Reading a nanobody interface on a pyridoxamine 5'-phosphate oxidase family protein

The starting design is a 122-residue nanobody that rests its CDR2 and CDR3 loops against a pyridoxamine 5'-phosphate oxidase family protein from Acidimicrobiia. Nothing here has been made or tested; all structures and binding effects are computed.

Target: MGTVAGDTVPWADFEHADPTLARLVQERLESHRHAVLATLRTDGSPRLSGMEAPIRSGQLWLAMTPGSLKAEDLGRDPRYSLHSAPDSEDLSEGDARIDGVVLAADPGQQAEFVAGHRYHVEDPSIMELYLALIKGVVLVRVLEDSLLIESWTPSRGRSTQRRQ

Starting design: QVQLQESGGGLVQAGGSLRLSCAKSGRDDDIFVMGWFRQAPGKEREFVAAINLFLPATNYADSVKGRFTILRDKGMNTAYLQMNSLEPEDTAVYYCAAVNSFFPKEGEYDFWGQGTQVTVSS

In silico complex, binder last:
């Protein structure tokens, strides 16, 4: 089970360690307005939901409707997986996945998130806003007729696997 | 599949008030934000105001702050634009817009109504 105290880092640390992979992963996450988030129900079964996952100010943010079921899941068990919108059948641009744990945003982080959007939020403390810390990253795509699987963790860095 | 219908436009004297309504219908429970844009003759369409349907969060163009108020109903199907202290430069066709983004930028709206005319006479 992943924890906040495990080998997890904010987006900025991933980006500094491997800026090329971070750019490709960000392009996949931003290719559609919504990515797919996985959280854990009380009984441990998966929940999937669409959501925006903006990358800004060195953070990967997850903002949710107040009181939503996915926010309740994360309050109970902070583990998440985030997948880009599925690419085309040929995987020429690829699929990205990020796994990790969330931290609830504090009031200063809530204010920082809101400041980027020109919205007046009367009570930012009611936002279900999380910082997504990164345990691992995977990018899968087809290059030169091979399946290229690139993974990254804070301790190992990038690893590349090809499959014919 | 989302359909938007504006109402409440008309002719009003400068300094007066109007309230526009936009009813959202169709099967789409992914809409997070409704907003208002306007277009005066010969000008580009410009942002007026937006409201998040799930948070008490609003955004106003600088030109209308303090005069216009955007509101929503509890059913999350209707947005209102209360326009006070109207000026001749507020004359425009007002369009309701909607989008499945939590804090959309002004260019991110996907669904649009047909528009309602507001004319402010001096």
């Amino acid at each position: 089970m992943g924890t906040v105290a495990g080998d997890t880092v904010p987006w900025a640390d991933f980006e500094h360690a491997d800026p090329t992979l971070a750019r490709l992963v960000q392009e996949r996450l931003e290719s559609h307005r919504h990515a797919v988030l996985a959280t854990l129900r009380t009984d441990g079964s998966p929940r999937l939901s669409g959501m925006e996952a903006p990358i800004r100010s060195g953070q990967l943010w997850l903002a949710m409707t107040p009181g939503s079921l996915k926010a309740e899941d994360l309050g109970r068990d902070p583990r998440y997986s985030l997948h880009s919108a599925p690419d085309s059948e040929d995987l020429s641009e690829g699929d990205a996945r990020i796994d990790g744990v969330v931290l609830a945003a504090d009031p200063g982080q809530q204010a920082e998130f809101v400041a980027g959007h020109r919205y007046h939020v009367e009570d930012p403390s009611i936002m279900e806003l999380y910082l997504a810390l990164i345990k691992g990253v995977v990018l899968v795509r087809v290059l030169e007729d091979s399946l290229l699987i690139e993974s990254w963790t804070p301790s190992r860095g990038r690893s590349t696997q090809r499959r014919q | 599949q989302v359909q938007l219908q504006e109402s409440g436009g008309g002719l009003v004297q400068a300094g007066g008030s109007l309230r526009l309504s936009c009813a959202k219908s169709g099967r789409d429970d992914d809409i997070f934000v409704m907003g208002w844009f306007r277009q005066a003759p010969g000008k580009e369409r410009e942002f007026v105001a937006a409201i998040n349907l799930f948070l008490p969060a609003t955004n106003y163009a600088d030109s209308v702050k303090g005069r216009f108020t955007i509101l929503r109903d509890k059913g999350m199907n209707t947005a209102y634009l209360q326009m006070n202290s109207l000026e001749p430069e507020d004359t425009a066709v007002y369009y309701c817009a909607a989008v499945n983004s939590f804090f959309p930028k002004e260019g991110e709206y996907d669904f649009w109504g047909q528009g309602t005319q507001v004319t402010v006479s001096s």

Numbering is sequential along each chain. CDR2 lies along the target's Arg118 to Glu122 and reaches Thr65 and Pro66. CDR3 spans the target's Arg33, His34, Glu52, Ala63, Phe113 and Tyr119. Each variant is built on the running best, initially this design.

If asparagine 52 to glutamine (CDR2) and tyrosine 109 to phenylalanine (CDR3) were made, would predicted binding suffer? Result: No, it would improve greatly, and both mutations are kept. Gln52 grazes the target's Tyr119, where asparagine had no steady contact, and position 109 brushes it with or without its hydroxyl. The binder's Pro56 leaves the target's Ile126. These small shifts do not explain the gain.

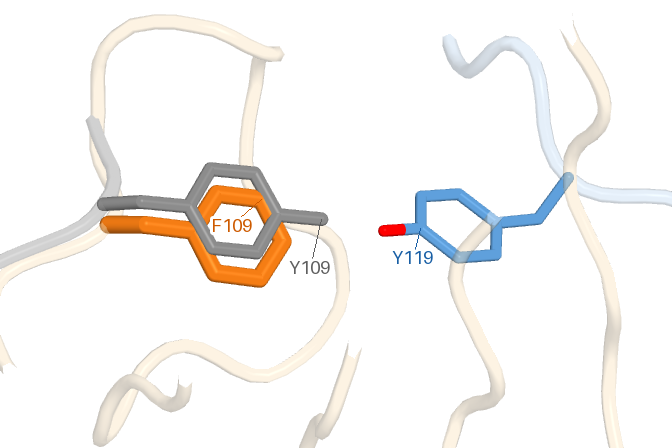
Tyrosine 109 to phenylalanine beside target Tyr119, with the old side chain gray, the new one orange and the target blue. Only one of the repeated predictions is pictured each time, with dashes for its possible hydrogen bonds; the text counts only contacts that most of the models share.

What does phenylalanine 32 to glutamine (CDR1) do to modelled binding? Result: It strengthens binding and is carried forward. Either residue only skims the target's Thr65. However, the binder's Phe102 gains target Thr65 and Phe113, and Pro56 regains Ile126, while Asn100 loses a hydrogen bond to target Arg33. Removing the ring may let neighboring loops settle closer.

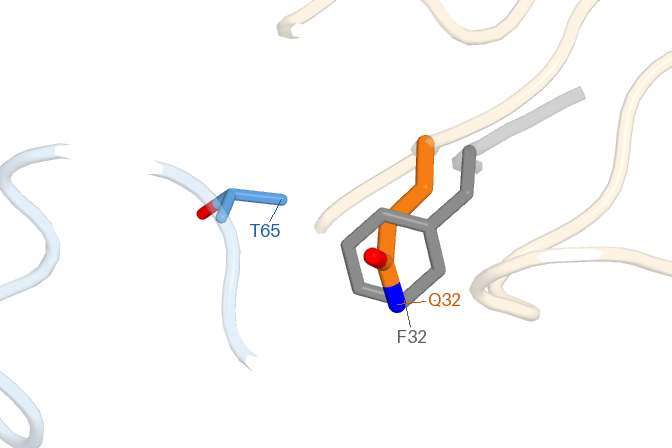
Phenylalanine 32 to glutamine near target Thr65.

Is predicted binding lost with valine 99 to proline and phenylalanine 102 to glutamate, both in CDR3? Result: Yes, it declines sharply, and no reliable pose emerges. Val99 only brushes the target's Arg33, but Phe102 nestles among target Ala63, Met64, Thr65, Phe113 and Met127. Glutamate would plausibly bury a charge near target Glu52, and proline may also distort the loop.

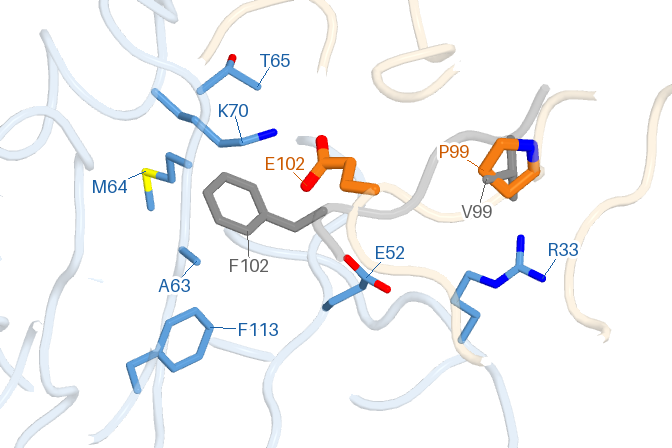
Valine 99 to proline and phenylalanine 102 to glutamate, overlaid on the earlier pose near target Arg33, Glu52 and Phe113.

Is the variant with alanine 57 to lysine (CDR2) and proline 104 to aspartate (CDR3) predicted to bind better, worse or the same? Result: Much worse, with its placement uncertain. Both original residues lie against the target's Tyr119, which also hydrogen-bonds to Pro104's backbone. Charged groups probably suit this close aromatic contact poorly.

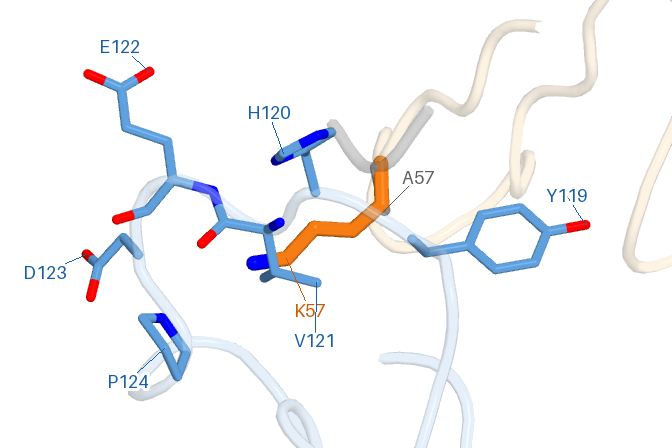
Alanine 57 to lysine, overlaid on the earlier pose near target Tyr119, His120 and Val121.

Would modelled binding suffer with asparagine 59 to glutamine (CDR2) and proline 104 to valine? Result: Yes, severely, leaving no dependable pose. Asn59 rests on the target's Arg118 and Tyr119, and Pro104 on Tyr119. The longer amide or the branched valine may fit badly there.

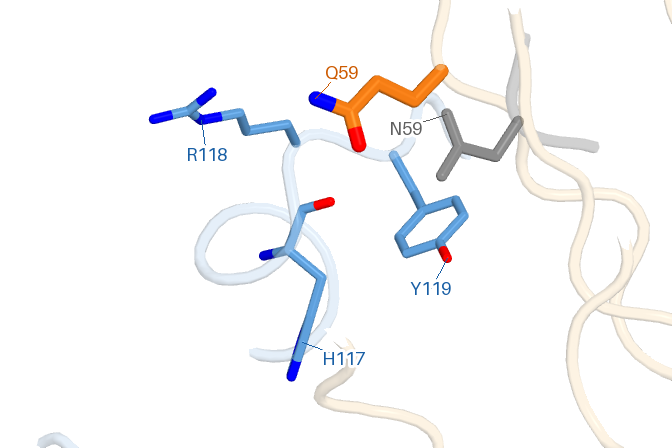
Asparagine 59 to glutamine near target His117, Arg118 and Tyr119.

What do aspartate 28 to threonine (CDR1) and proline 56 to arginine (CDR2) do to predicted binding? Result: They strengthen it, and both join the running best. Position 28 has no steady contact before or after, and Arg56 gives up proline's contact with target Ile126 without forming another. The contacts leave this gain unexplained.

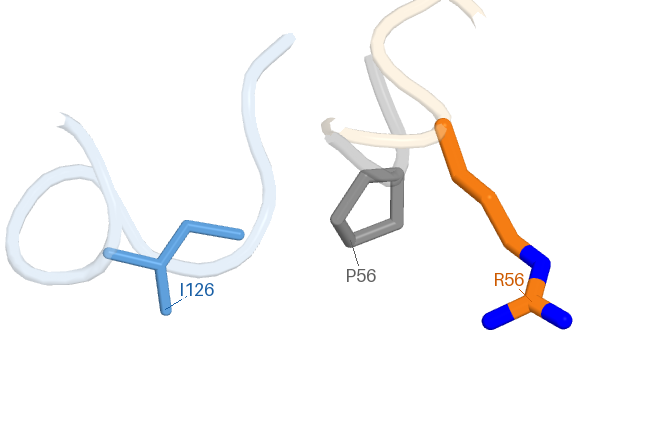
Proline 56 to arginine near target Ile126.

Is computed binding lost with alanine 57 to valine and glutamate 108 to proline (CDR3)? Result: Yes, it falls steeply, and the pose is unresolved. Ala57 fits against the target's Tyr119 and Val121, where valine may be too bulky. Glu108's backbone hydrogen-bonds to target Arg33, and proline could bend it away.

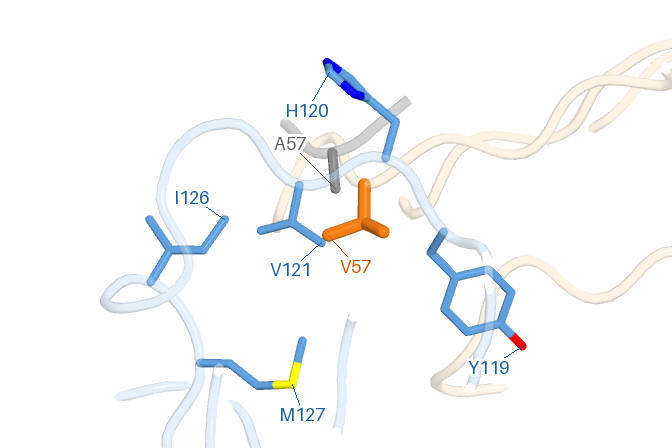
Alanine 57 to valine near target Tyr119 and Val121.

How does proline 104 to glycine compare with the running best in predicted binding? Result: About the same, so proline stays. Glycine loses the packing on target Tyr119 but keeps the backbone hydrogen bond, while the binder's Glu108 nears the like-charged target Glu52. The proline ring itself appears dispensable.

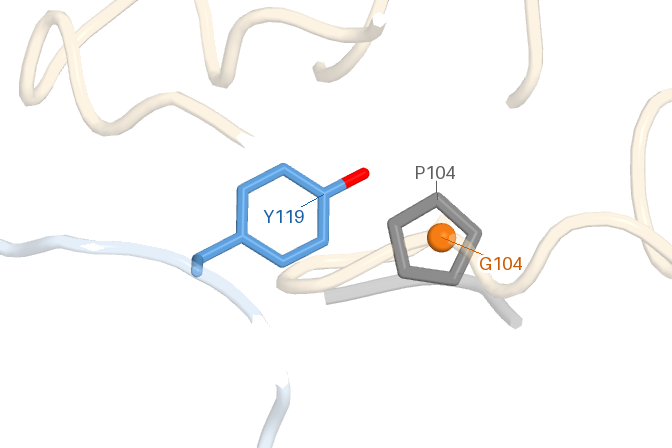
Proline 104 to glycine beside target Tyr119.

If threonine 58 to leucine (CDR2) and phenylalanine 109 to serine were made, would predicted binding suffer? Result: Yes, it would. Leu58 preserves the backbone pairing with target His120, but Ser109 loses the light touch on Tyr119. The binder's Glu108 trades its hydrogen bond to target Arg33 for packing, and Asn100 and Ser101 engage that arginine. The missing ring may have supported CDR3's shape.

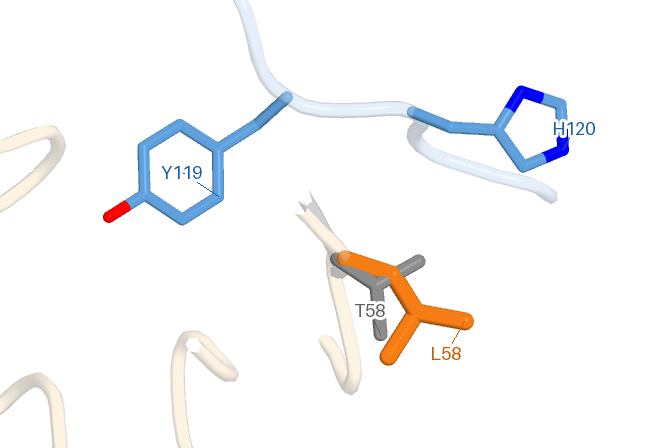
Threonine 58 to leucine beside target Tyr119 and His120.

What do valine 99 to tyrosine and proline 104 to glutamine do to modelled binding? Result: They weaken it greatly, and no trustworthy pose remains. Both add bulk, near the target's Arg33 and Tyr119 respectively. Since glycine is tolerated at 104, crowding seems likelier than a need for proline.

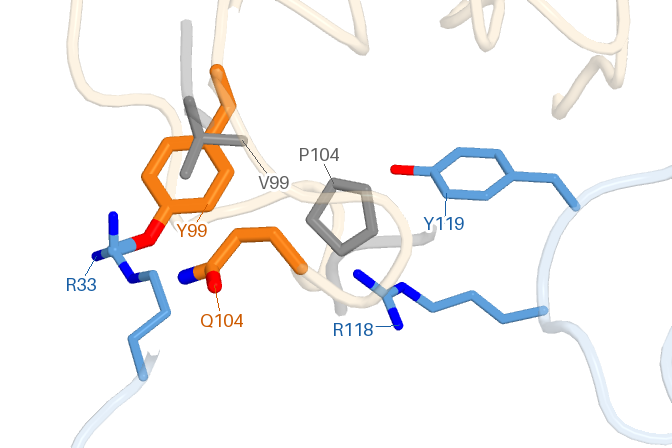
Valine 99 to tyrosine and proline 104 to glutamine near target Arg33, Arg118 and Tyr119.

Is predicted binding lost with aspartate 30 to serine (CDR1) and phenylalanine 102 to methionine? Result: Yes, it declines. Position 30 has no steady contact either way. Met102 keeps the backbone bond to target Glu52 and touches Ala63 and Met127, but loses Met64, Thr65 and Phe113. A flexible chain seems to fill this pocket less well than a ring.

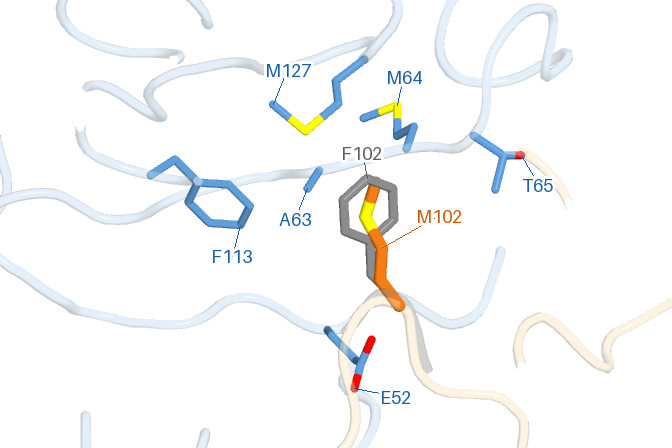
Phenylalanine 102 to methionine among target Ala63, Phe113 and Met127.

Is the variant with asparagine 59 to tyrosine and phenylalanine 103 to serine (CDR3) modelled as better, worse or the same? Result: Far worse. Tyr59 retains the target's Arg118 and Tyr119. Ser103 still meets target His117 and Tyr119 but loses Phe113 and Val121, probably leaving a hydrophobic gap. The binder's Gln32, Leu55 and Ala57 also shed contacts.

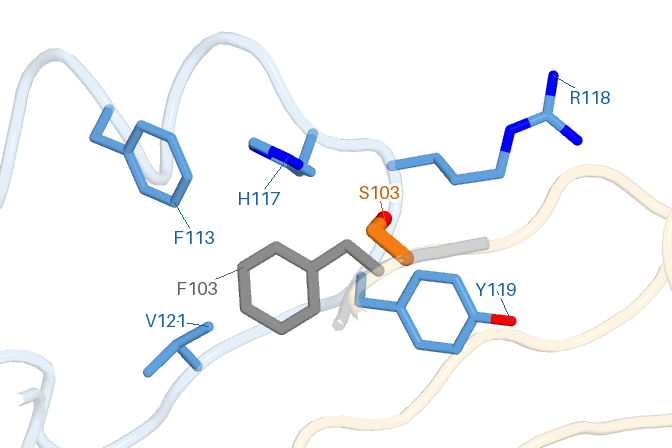
Phenylalanine 103 to serine among target Phe113, His117, Tyr119 and Val121.

Would predicted binding suffer with phenylalanine 54 to tyrosine (CDR2) and asparagine 100 to glycine (CDR3)? Result: Yes, heavily. Tyr54 keeps target Thr65 and adds Pro66, and the binder's Ser101 gains a hydrogen bond to target Arg33. Gly100, however, merely grazes target Glu52, losing the packing and backbone bond with His34. Glycine may unmoor the loop.

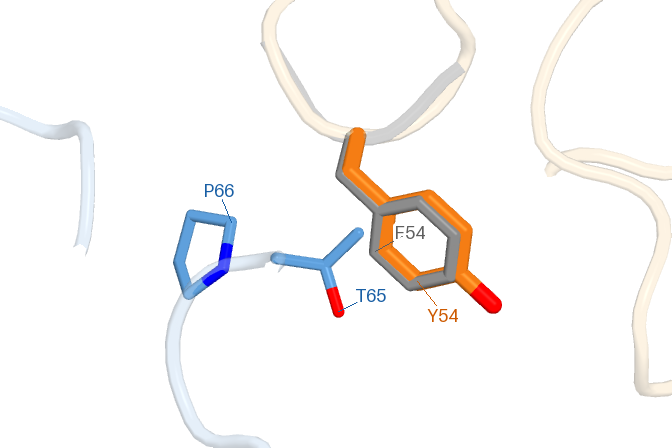
Phenylalanine 54 to tyrosine beside target Thr65 and Pro66.

What do serine 101 to aspartate (CDR3) and phenylalanine 102 to histidine do to computed binding? Result: They weaken it greatly. Asp101 bonds to the target's Arg33 and His34, but replaces serine's hydrogen bond to Glu52 with a like-charge encounter. His102 adds hydrogen bonds to target Glu52, Ala63 and Thr65 yet loses Phe113 and Met127, and the binder's Asn100 leaves His34. New polar bonds apparently cannot offset repulsion and lost packing.

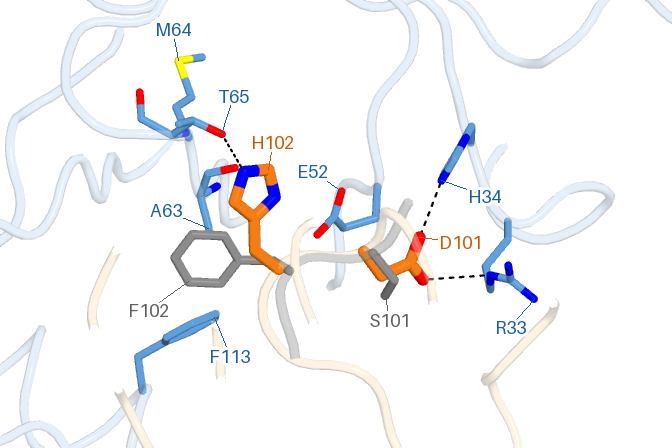
Serine 101 to aspartate and phenylalanine 102 to histidine near target Arg33, His34, Glu52 and Thr65.

Is modelled binding lost with asparagine 100 to threonine and phenylalanine 102 to arginine? Result: Yes, drastically, with no credible pose. Branched threonine may disturb the hold on target His34, while arginine would bring charge into the largely nonpolar pocket by Ala63 and Met127.

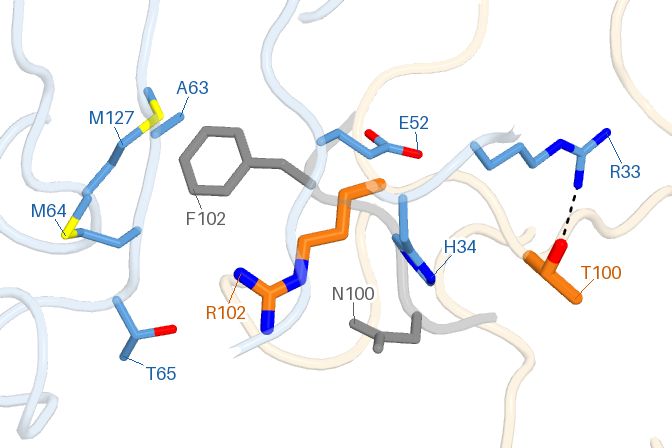
Asparagine 100 to threonine and phenylalanine 102 to arginine near target His34, Ala63 and Met127.

Is predicted binding better, worse or the same with alanine 57 to aspartate and threonine 58 to isoleucine? Result: Much worse, and the pose is uncertain. Thr58 pairs with target His120 through its backbone, a bond that survives with leucine. Suspicion therefore falls on aspartate, charged and larger than alanine, against target Tyr119 and Val121.

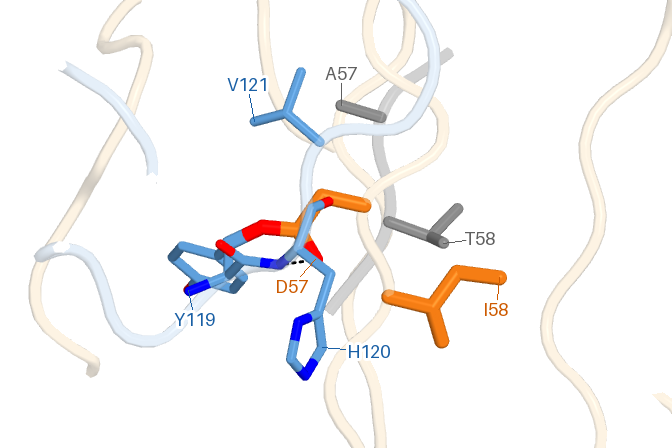
Alanine 57 to aspartate and threonine 58 to isoleucine near target Tyr119, His120 and Val121.

If glutamine 32 to methionine were made, would predicted binding suffer? Result: No, it would hold steady, and glutamine stays. Both flexible side chains rest on target Thr65, suggesting that shape matters more here than the amide.

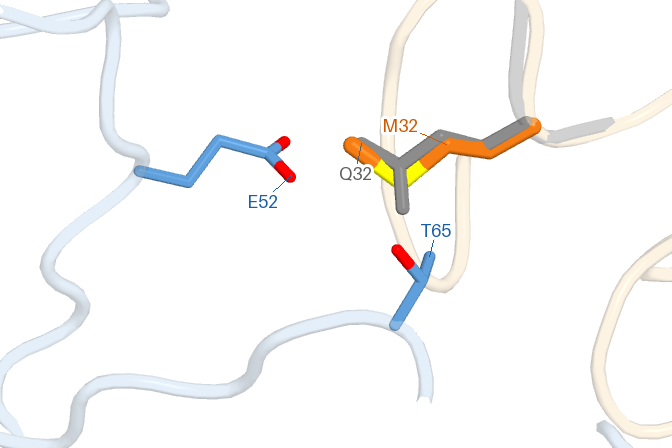
Glutamine 32 to methionine near target Glu52 and Thr65.

What do phenylalanine 102 to leucine and phenylalanine 103 to leucine do to modelled binding? Result: They weaken it. Leu102 keeps the target's Glu52, Ala63 and Phe113 but loses Met64, Thr65 and Met127. Leu103 keeps target His117 and Tyr119 but loses Phe113 and Val121. Hydrophobicity seems insufficient without the rings' reach.

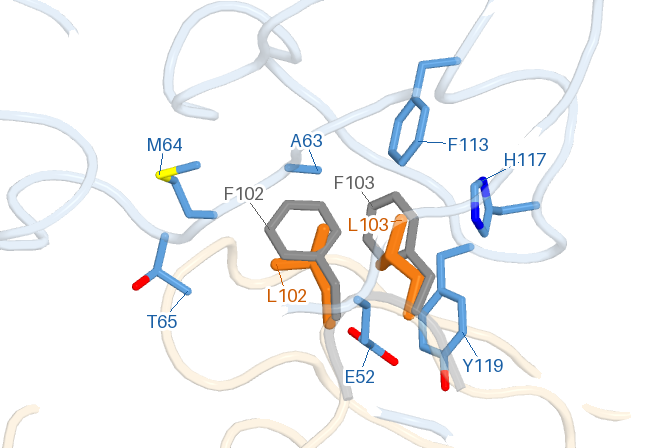
Phenylalanines 102 and 103 to leucine near target Ala63, Phe113, His117 and Tyr119.

The overall best, predicted to bind far better than the start, carries Thr28, Gln32, Gln52, Arg56 and Phe109.

Final design: QVQLQESGGGLVQAGGSLRLSCAKSGRTDDIQVMGWFRQAPGKEREFVAAIQLFLRATNYADSVKGRFTILRDKGMNTAYLQMNSLEPEDTAVYYCAAVNSFFPKEGEFDFWGQGTQVTVSS

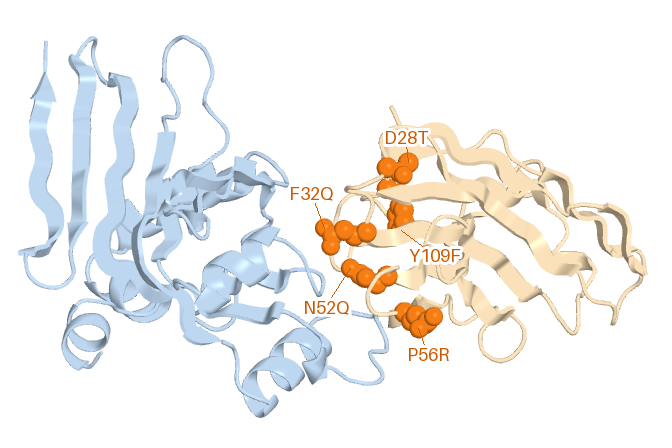
The final complex, with the target pale blue, the binder pale orange and changed side chains as orange spheres.

The predictions favor phenylalanine at binder positions 102 and 103, covering the target surface formed by Ala63, Met64, Phe113, Tyr119, Val121 and Met127. They favor small residues at 57 and 104 against target Tyr119, with position 58's backbone paired to His120. Asn100 holds target His34, and neutral Ser101 suits Glu52. Around this core, binder Phe54 and Leu55 cover target Thr65 and Pro66, Asn59 lies on Arg118, and Glu106 and Asp110 form salt bridges with Arg118 and Arg33. Position 32 does best with flexible glutamine or methionine.

The predictions disfavor charge or bulk at 57 and 104, replacing either central phenylalanine, acid beside target Glu52, and new prolines in CDR3. Most of these lessons come from paired mutations, so the blame on any single position remains an inference.